# Side-chain edits to an antibody Fv against a protein kinase

The target is a segment of a non-specific serine/threonine protein kinase from the fish group Eupercaria. The site spans its N-terminal loop, one face of a helix, and nearby strands and loops.

Target sequence: MAVFKPENVEDFYEIGEVLGSGHFAQVRKVRERATGTYWAGKFLKIRKNTCSRLGLDRSRLEEEVDILHAIQHPNIITLKDVFESRAEVVLVLEL

Starting Fv: VH: QVKLVQSGAEVKKPGASVKVSCKASGYPLIYLLLAWVRQAPGQGLEWIGEIKPGIGEANYAQKFQGRATMTADTSTSTVYMELSSLRSEDTAVYYCARMRYTPRRLNVWGQGTTVTVSS VL: DIQMTQSPSSLSASVGDRVTITCQASQDINDRLNWYQQKPGKAPKLLIYYTDRLESGVPSRFSGSGSGTDYTFTISSLQPEDIATYYCQQYYNNPLTFGGGTKVEIK

This is the structural model for those sequences.
């Protein structure tokens, strides 16, 4: 169940090992401090420049988050939390 | 893009209920997050709550807990906000608005529904 | 609830003037602040979100800044079509809360 988090991701999650990476995203294993449960943290870089080679289109990211937040379905990965900062968005997802 | 069209003006007596509708078009209702905001005459804006129509989950400002009920009918692409036990201070224009999840912001608004509560 | 205190409540300025509106939150809201414009008889319109990000289609004369509890909205060169009431709004905590509004008029 997705919950909006206006605070820093590290306040709620211990950031662990890298599970994968790409040009605009890094996936890391994260541990929820309150429960000890492990999740996947998808760290997405957001660029001021609209050049497609340098970053993720903010509009596409926002639409993806809206859809993941709005839907609860057995065949769709559950979005646990979303954290936004000036340069980065973190999606907390089921492993 | 998303367009929100609301039901017409209502005149009610104190103690009655009102149910305002908001029909979404241009995007599937199940992918939206919708908020309700009201504005009393000559006053500022007040958030009532929000609904995720796709799963039927609603959150209300504490002030409206027990009086406001938000529901959705996905087959007609319409959400509803019902306010019960009306008082004269509930006289306001009631807006529905599309909320983006992150950053949270109300980027598309309905035209508003005037609700007048008078004795 | 987070209280949003807007000032001034009203102002008059000439076309071309720089207009500044302030908004103070009762606690740190970590830049989670939006600005809306409302013309008489119309629904509000989003101008700025996340303190300083301009909504698509909004003229660049509008800007926002601030941090912590103190936020500022600026119109760099006031135009006749900018006559409206402006509202700040925090989204740090529920309930979402708005400032009391600032009515902007042309002298």
């Amino acid at each position: 169940m997705a919950v909006f988090k206006p605070e820093n991701v590290e306040d709620f999650y211990e950031i662990g090992e890298v599970l994968g990476s790409g040009h605009f995203a890094q996936v890391r294993k994260v541990r929820e401090r309150a429960t000890g449960t492990y999740w996947a943290g998808k760290f997405l870089k957001i660029r001021k420049n609209t050049c497609s080679r340098l970053g993720l289109d903010r509009s596409r990211l926002e639409e993806e988050v809206d859809i993941l937040h709005a839907i609860q379905h057995p065949n769709i990965i559950t979005l646990k939390d979303v954290f936004e900062s000036r340069a980065e968005v973190v999606l907390v997802l089921e492993l | 893009q998303v367009k929100l069209v609301q039901s017409g003006a209502e005149v009610k007596k104190p103690g009655a209920s009102v149910k305002v509708s908001c029909k979404a078009s241009g995007y599937p209702l199940i992918y939206l997050l919708l908020a309700w905001v009201r504005q009393a005459p000559g006053q500022g804006l007040e958030w009532i709550g929000e609904i995720k129509p796709g799963i039927g989950e609603a959150n209300y400002a504490q002030k409206f807990q027990g009086r406001a009920t938000m529901t959705a009918d996905t087959s007609t692409s319409t959400v509803y906000m019902e306010l019960s036990s009306l008082r004269s201070e509930d006289t306001a224009v009631y807006y529905c608005a599309r909320m983006r999840y992150t950053p949270r912001r109300l980027n598309v608004w309905g035209q508003g529904t005037t609700v007048t509560v008078s004795s | 609830d987070i209280q949003m205190t807007q000032s001034p409540s009203s102002l008059s300025a000439s076309v071309g003037d720089r207009v500044t509106i302030t908004c103070q939150a009762s606690q740190d809201i970590n830049d989670r602040l939006n600005w809306y414009q409302q013309k008489p008889g119309k629904a509000p319109k989003l101008l700025i979100y996340y303190t300083d990000r301009l909504e698509s289609g909004v003229p660049s004369r509008f800007s926002g800044s601030g941090s912590g509890t103190d936020y500022t909205f600026t119109i760099s060169s006031l135009q006749p079509e900018d006559i409206a009431t402006y509202y700040c709004q925090q989204y740090y905590n529920n309930p979402l809360t708005f400032g009391g509004g600032t009515k902007v008029e042309i002298k």

All structures and outcomes here are model predictions, and experiments might show otherwise. Numbering is sequential along each chain. Each trial edits the incumbent, the best design so far.

## Trial 1

With lysine in place of heavy-chain Arg104 and Arg105, and glutamate in place of light-chain Asp52, the Fv is predicted to bind far more loosely. The original residues respectively contact target Phe4 and form salt bridges with Glu62 and Arg86. Charges are conserved, so side-chain geometry may matter, but no reliable structure shows how.

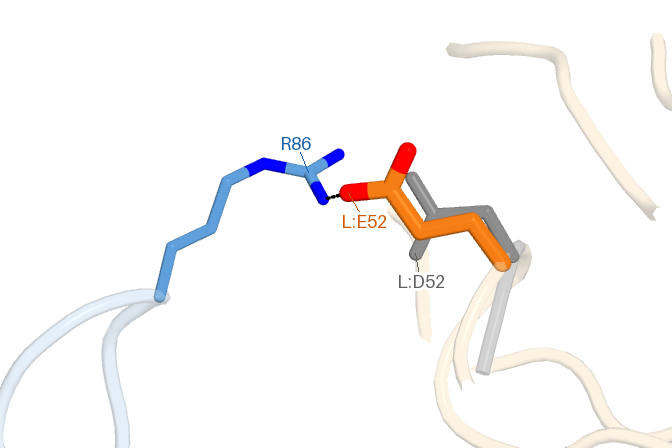
Glutamate in place of light-chain Asp52 near target Arg86, with the old side chain gray, the new orange and target residues blue. Throughout, dashed lines are the polar contacts of just the one model drawn; the text goes by what most predictions agree on, which may be fewer bonds.

## Trial 2

By the model's reckoning, leucine in place of heavy-chain Tyr31 and Arg98, with tryptophan in place of heavy-chain Leu33, makes a far weaker binder. The variant cannot be placed confidently. Losing Arg98's salt bridge to target Asp66, or Tyr31's packing against target Ile67 and Ile71, may contribute.

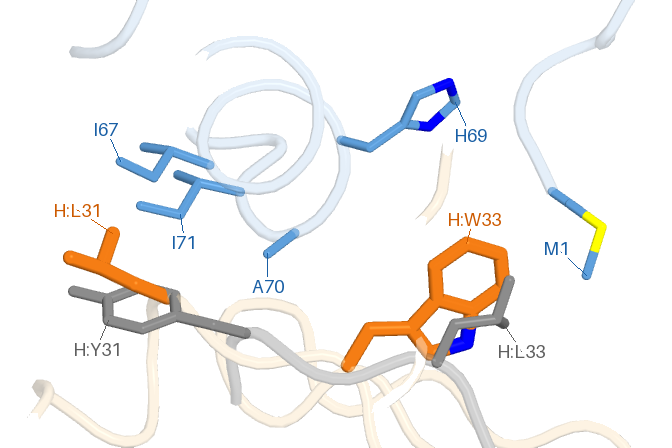
Leucine and tryptophan in place of heavy-chain Tyr31 and Leu33, near target Ile67, His69 and Ile71.

## Trial 3

For predicted binding, phenylalanine, leucine and tyrosine in place of heavy-chain Tyr31, Thr102 and Pro103 are beneficial, and all carry forward. Phe31 keeps both isoleucine contacts without a hydroxyl. Leu102 gives up threonine's hydrogen bond to target Glu84 but lies against Glu62, Val65 and Glu84. Tyr103 hydrogen-bonds to Glu84 through its backbone, which proline, lacking an amide hydrogen, cannot do.

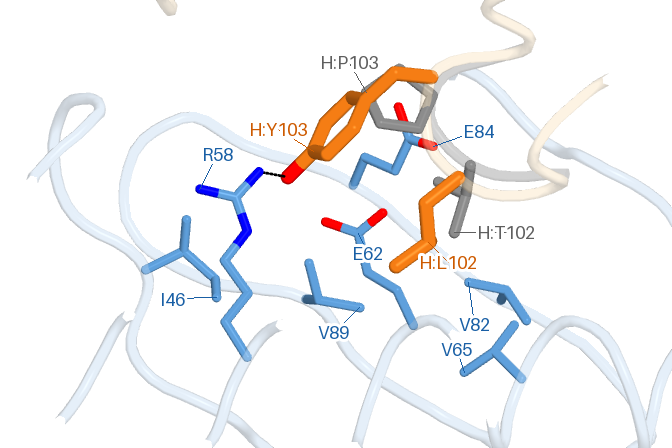
Leucine and tyrosine in place of heavy-chain Thr102 and Pro103, near target Glu62, Val65 and Glu84.

## Trial 4

The modelled complex with tyrosine, histidine and leucine in place of heavy-chain Leu32, Gly54 and Tyr101 is likely looser than the incumbent's. Tyr32 and His54 add helix contacts, but Leu101 loses tyrosine's hydrogen bond to the target Phe4 backbone. Heavy-chain Tyr27 and Arg98 also lose polar links to target Glu63 and Asp66, perhaps outweighing the gains.

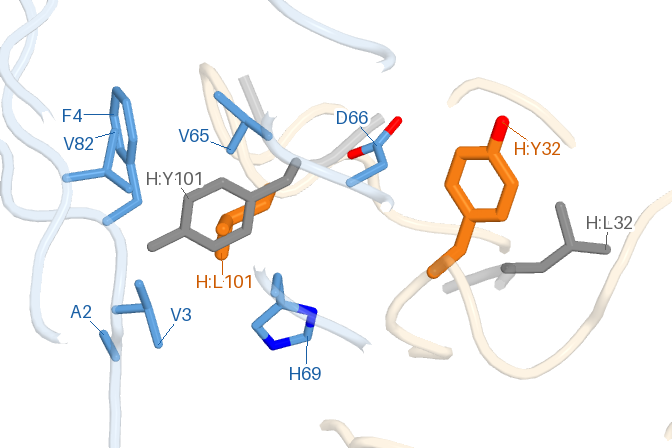
Leucine and tyrosine in place of heavy-chain Tyr101 and Leu32, near target Phe4, Asp66 and His69.

## Trial 5

Grafting in proline in place of heavy-chain Arg100 and arginine in place of light-chain Tyr92 loosens the incumbent's predicted grip. A salt bridge to target Asp66 and ring packing against target Pro6 give way to glancing contacts, plausibly explaining the decline.

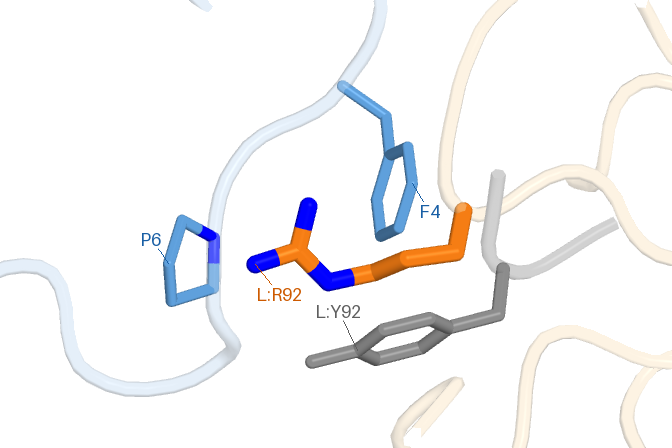
Arginine in place of light-chain Tyr92, near target Phe4 and Pro6.

## Trial 6

For lysine and aspartate in place of light-chain Tyr50 and Tyr91, the computed binding outlook is likely negative. Tyr50 engages target Ser85 and Arg86, and Tyr91 engages target Phe4 and Glu84. Neither charged replacement finds a lasting partner, and the Fv shifts position.

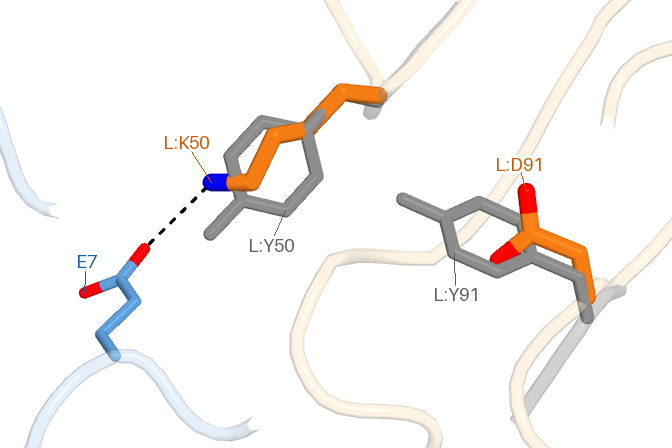
Lysine and aspartate in place of light-chain Tyr50 and Tyr91, with target Glu7 and the old binder superposed on the new pose.

## Trial 7

With proline in place of heavy-chain Leu32 and leucine in place of light-chain Tyr50, the Fv is expected to bind much more loosely. No dependable structure emerges. Proline may distort its loop, while leucine removes the ring lying against target Ser85 and Arg86.

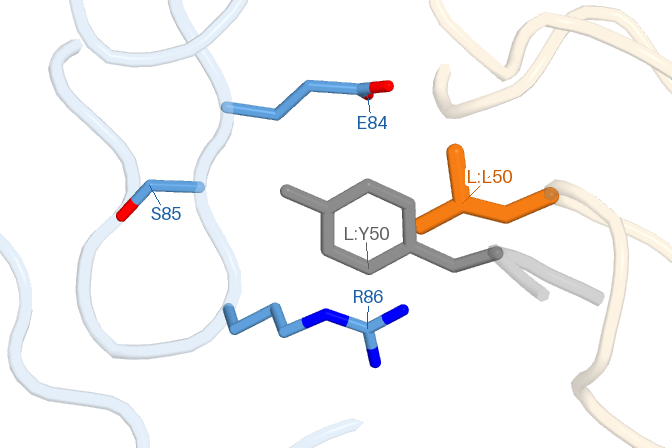
Leucine in place of light-chain Tyr50, near target Glu84, Ser85 and Arg86.

## Trial 8

By the model's reckoning, alanine and threonine in place of heavy-chain Gly54 and Leu102 make a much weaker binder. Ala54, like glycine, only grazes target Ala70. Thr102 reaches target Phe4 but leaves Val65 and Glu84, and heavy-chain Tyr103 loses its backbone bond to Glu84, suggesting a less well seated loop.

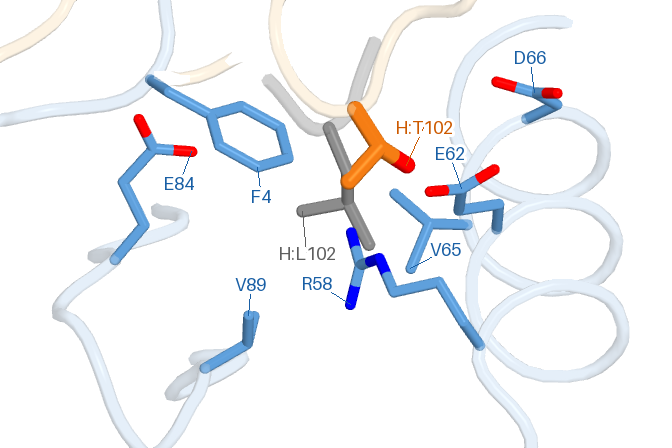
Threonine in place of heavy-chain Leu102, near target Phe4, Glu62 and Val65.

## Trial 9

For predicted binding, arginine in place of heavy-chain Leu102 with aspartate in place of light-chain Arg53 is strongly detrimental. Aspartate could ease repulsion from target Arg58 and Arg86, but arginine brings charge to a position facing nonpolar target Val65. Without a trustworthy structure, both effects are conjectural.

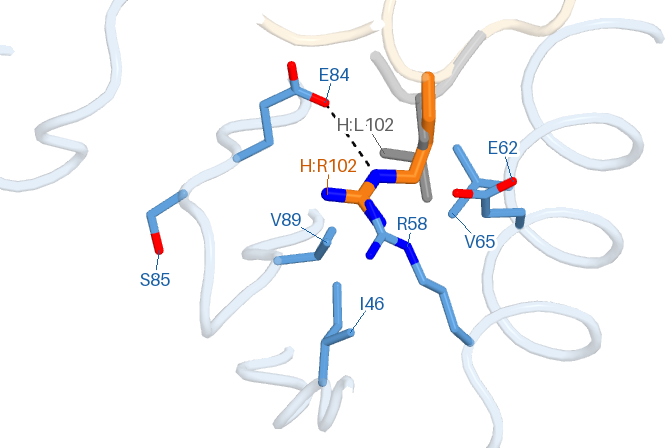
Arginine in place of heavy-chain Leu102, near target Glu62, Val65 and Glu84.

## Trial 10

The modelled complex with valine in place of heavy-chain Leu102, and proline and histidine in place of light-chain Asp31 and Tyr49, is likely far looser. Its geometry is uncertain. The edits shorten the side chain facing target Val65, remove a salt bridge to Arg86 and replace a hydrogen-bond partner of Arg58.

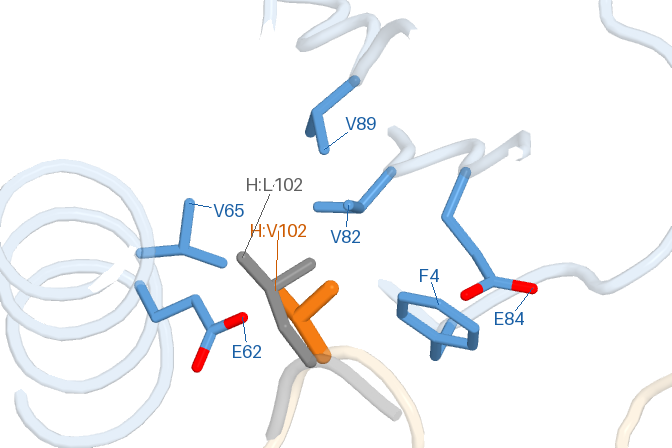
Valine in place of heavy-chain Leu102, near target Glu62, Val65 and Val82.

## Trial 11

Introducing tyrosine and methionine in place of light-chain Asp52 and Tyr92 leaves the predicted grip about unchanged, so the incumbent stays. Tyr52 trades a salt bridge with target Arg86 for packing against it, which may compensate. Met92 preserves the nonpolar contact with target Pro6.

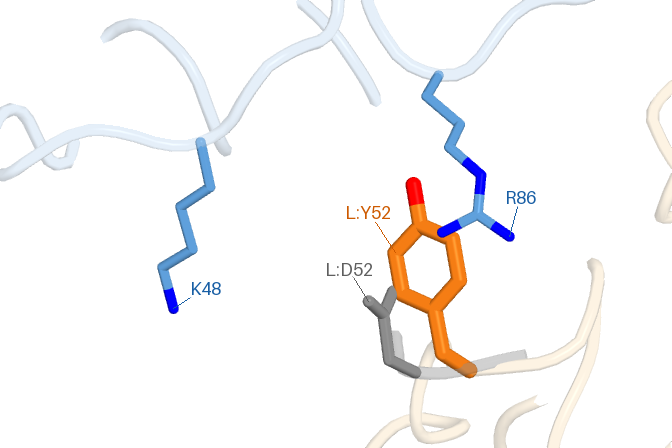
Tyrosine in place of light-chain Asp52, near target Lys48 and Arg86.

## Trial 12

For leucine in place of heavy-chain Arg104 and tyrosine in place of light-chain Asn94, the computed binding outlook is likely positive, and both carry forward. Leu104 keeps target Phe4 and adds Val3, which Tyr94 also reaches where asparagine had no stable contact. Covering this hydrophobic patch probably helps. Light-chain Arg32 gains a salt bridge to target Glu84, although heavy-chain Tyr103 loses its backbone bond there.

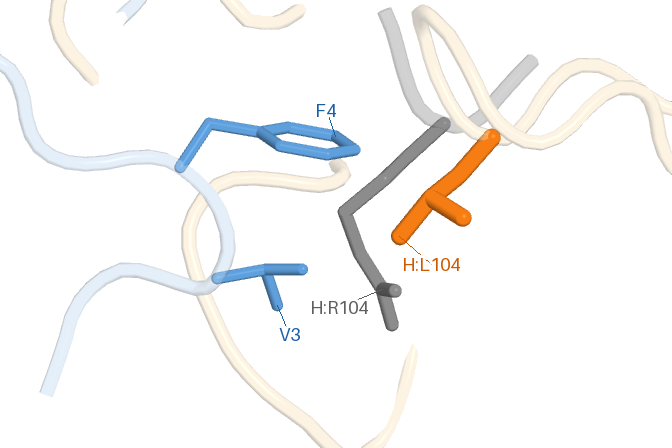
Leucine in place of heavy-chain Arg104, near target Val3 and Phe4.

## Trial 13

With methionine and tryptophan in place of light-chain Asp31 and Tyr94, the Fv is predicted to bind more loosely. Met31 touches target Arg86 but cannot pair with its charge. Trp94 covers target Ala2 as well as Val3, while light-chain Tyr92 loses its contacts with both, so the larger ring may displace its neighbour.

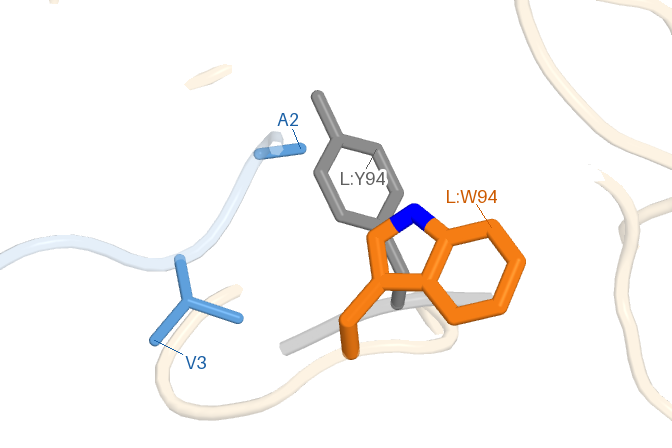
Tryptophan in place of light-chain Tyr94, near target Ala2 and Val3.

## Trial 14

By the model's reckoning, phenylalanine in place of heavy-chain Tyr103 with leucine in place of light-chain Arg32 makes a far weaker binder. Phe103 still rests against target Glu84. Leu32 forfeits the salt bridge to Glu84 and hydrogen bonds to the target backbone at Phe4 and Glu84, making it the likelier cause.

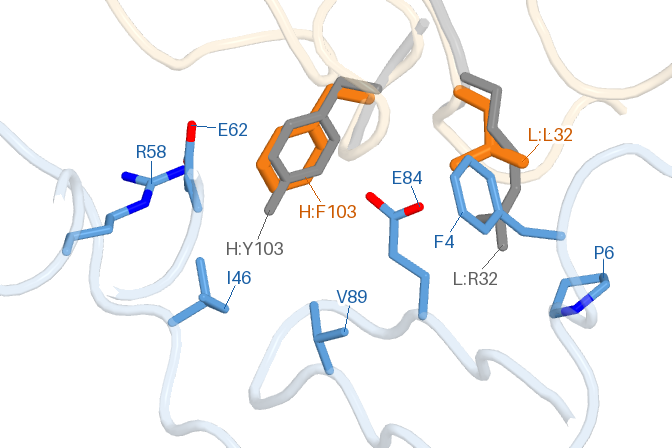
Phenylalanine and leucine in place of heavy-chain Tyr103 and light-chain Arg32, near target Phe4 and Glu84.

## Trial 15

For predicted binding, serine in place of both heavy-chain Leu102 and light-chain Tyr94 is highly detrimental. Ser102 touches target Phe4 and Glu62 but loses Val65, and Ser94 loses target Val3. Small polar side chains seem poorly suited to covering these valines.

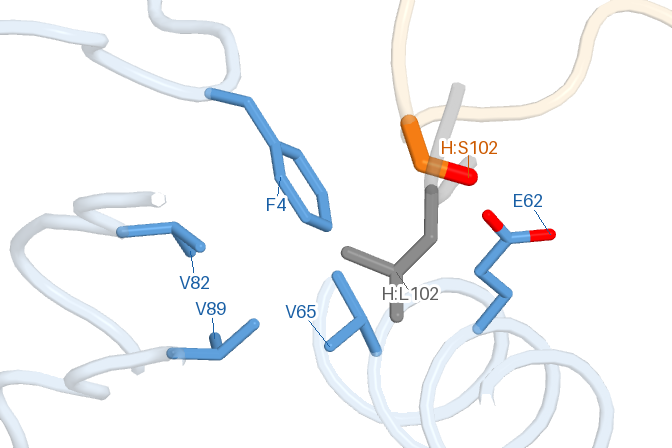
Serine in place of heavy-chain Leu102, near target Phe4, Glu62 and Val65.

## Trial 16

The modelled complex with tyrosine and threonine in place of heavy-chain Phe31 and Leu102, and tryptophan in place of light-chain Arg53, is likely much looser. Tyr31 and Thr102 retain their positions' contacts, including target Val65, and Trp53 replaces repulsion from target Arg58 with packing. These contacts do not explain the drop, though heavy-chain Tyr101 and Leu104 and light-chain Arg32 all lose their hold on target Phe4.

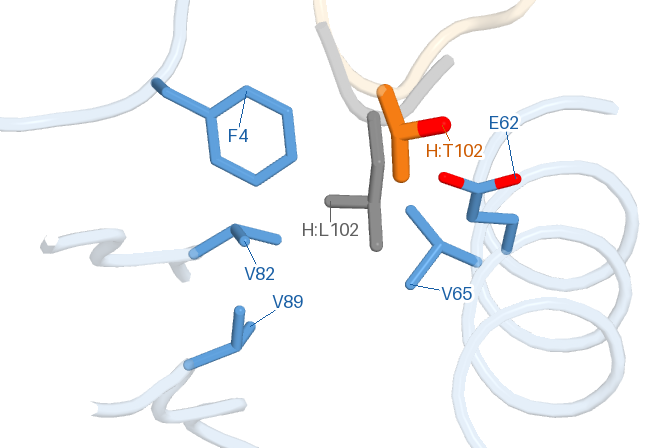
Threonine in place of heavy-chain Leu102, near target Phe4, Glu62 and Val65.

## Trial 17

Introducing serine and asparagine in place of heavy-chain Tyr101 and Leu104, with glutamate in place of light-chain Asp52, loosens the predicted grip. Ser101 adds hydrogen bonds to target Asp66 and His69. These apparently cannot offset Asn104 leaving target Val3 and Phe4, and Glu52 losing target Lys48 while keeping Arg86.

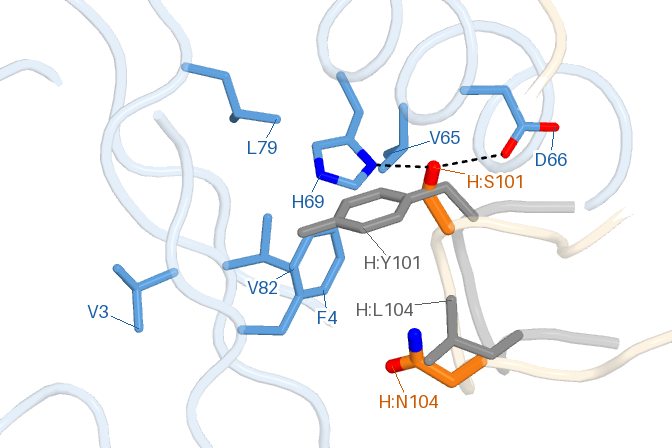
Serine and asparagine in place of heavy-chain Tyr101 and Leu104, near target Val3, Phe4, Asp66 and His69.

## Trial 18

For leucine in place of heavy-chain Met99 and serine in place of light-chain Asn93, the computed binding outlook is likely positive, and both are kept. Before and after, position 99 has no persistent target contact and position 93 only brushes target Met1 and Val3. The contacts leave this gain unexplained.

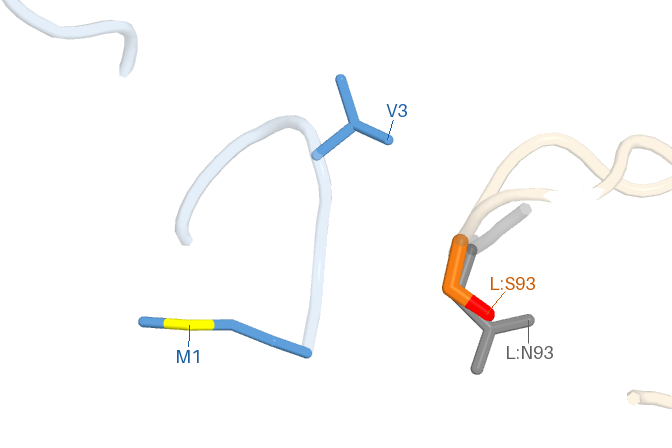
Serine in place of light-chain Asn93, near target Met1 and Val3.

## What the predictions favor

The best design combines the edits of trials 3, 12 and 18 and is predicted to bind far better than the starting Fv.

Final Fv: VH: QVKLVQSGAEVKKPGASVKVSCKASGYPLIFLLLAWVRQAPGQGLEWIGEIKPGIGEANYAQKFQGRATMTADTSTSTVYMELSSLRSEDTAVYYCARLRYLYLRLNVWGQGTTVTVSS VL: DIQMTQSPSSLSASVGDRVTITCQASQDINDRLNWYQQKPGKAPKLLIYYTDRLESGVPSRFSGSGSGTDYTFTISSLQPEDIATYYCQQYYSYPLTFGGGTKVEIK

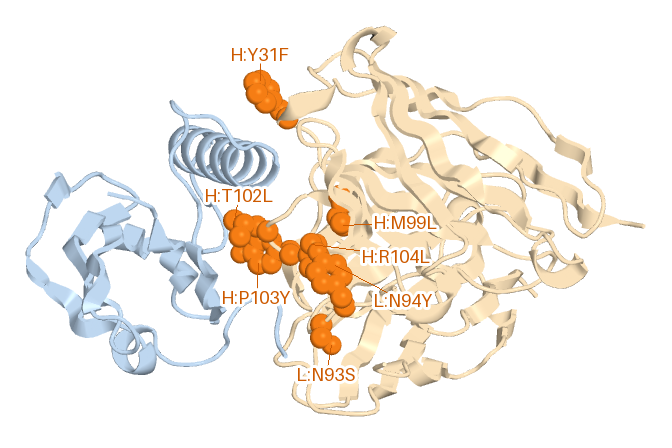
The final complex, with the target pale blue, the binder pale orange and side chains that differ from the start as orange spheres.

Because every trial combines edits, preferences at single positions are inferences. The predictions favor nonpolar or aromatic cover for the target's hydrophobic patches: heavy-chain Leu104 and light-chain Tyr91 and Tyr94 over target Val3 and Phe4, heavy-chain Tyr101 and Leu102 at target Val65, and a ring at heavy-chain position 31 against target Ile67 and Ile71.

Around these patches they favor complementary charges. Heavy-chain Arg98, Arg100 and Arg105 meet the target helix's Glu62, Glu63 and Asp66. Light-chain Arg32 pairs with target Glu84, and light-chain Asp31 with target Arg86, supported by the ring of light-chain Tyr50. Light-chain positions 52 and 92 appear to tolerate some replacements that maintain contact.

The changes to avoid are stripping out those arginines or Asp31, putting charged or small polar residues on the hydrophobic patches, and replacing heavy-chain Leu102, since every variant that does so has far weaker predicted binding.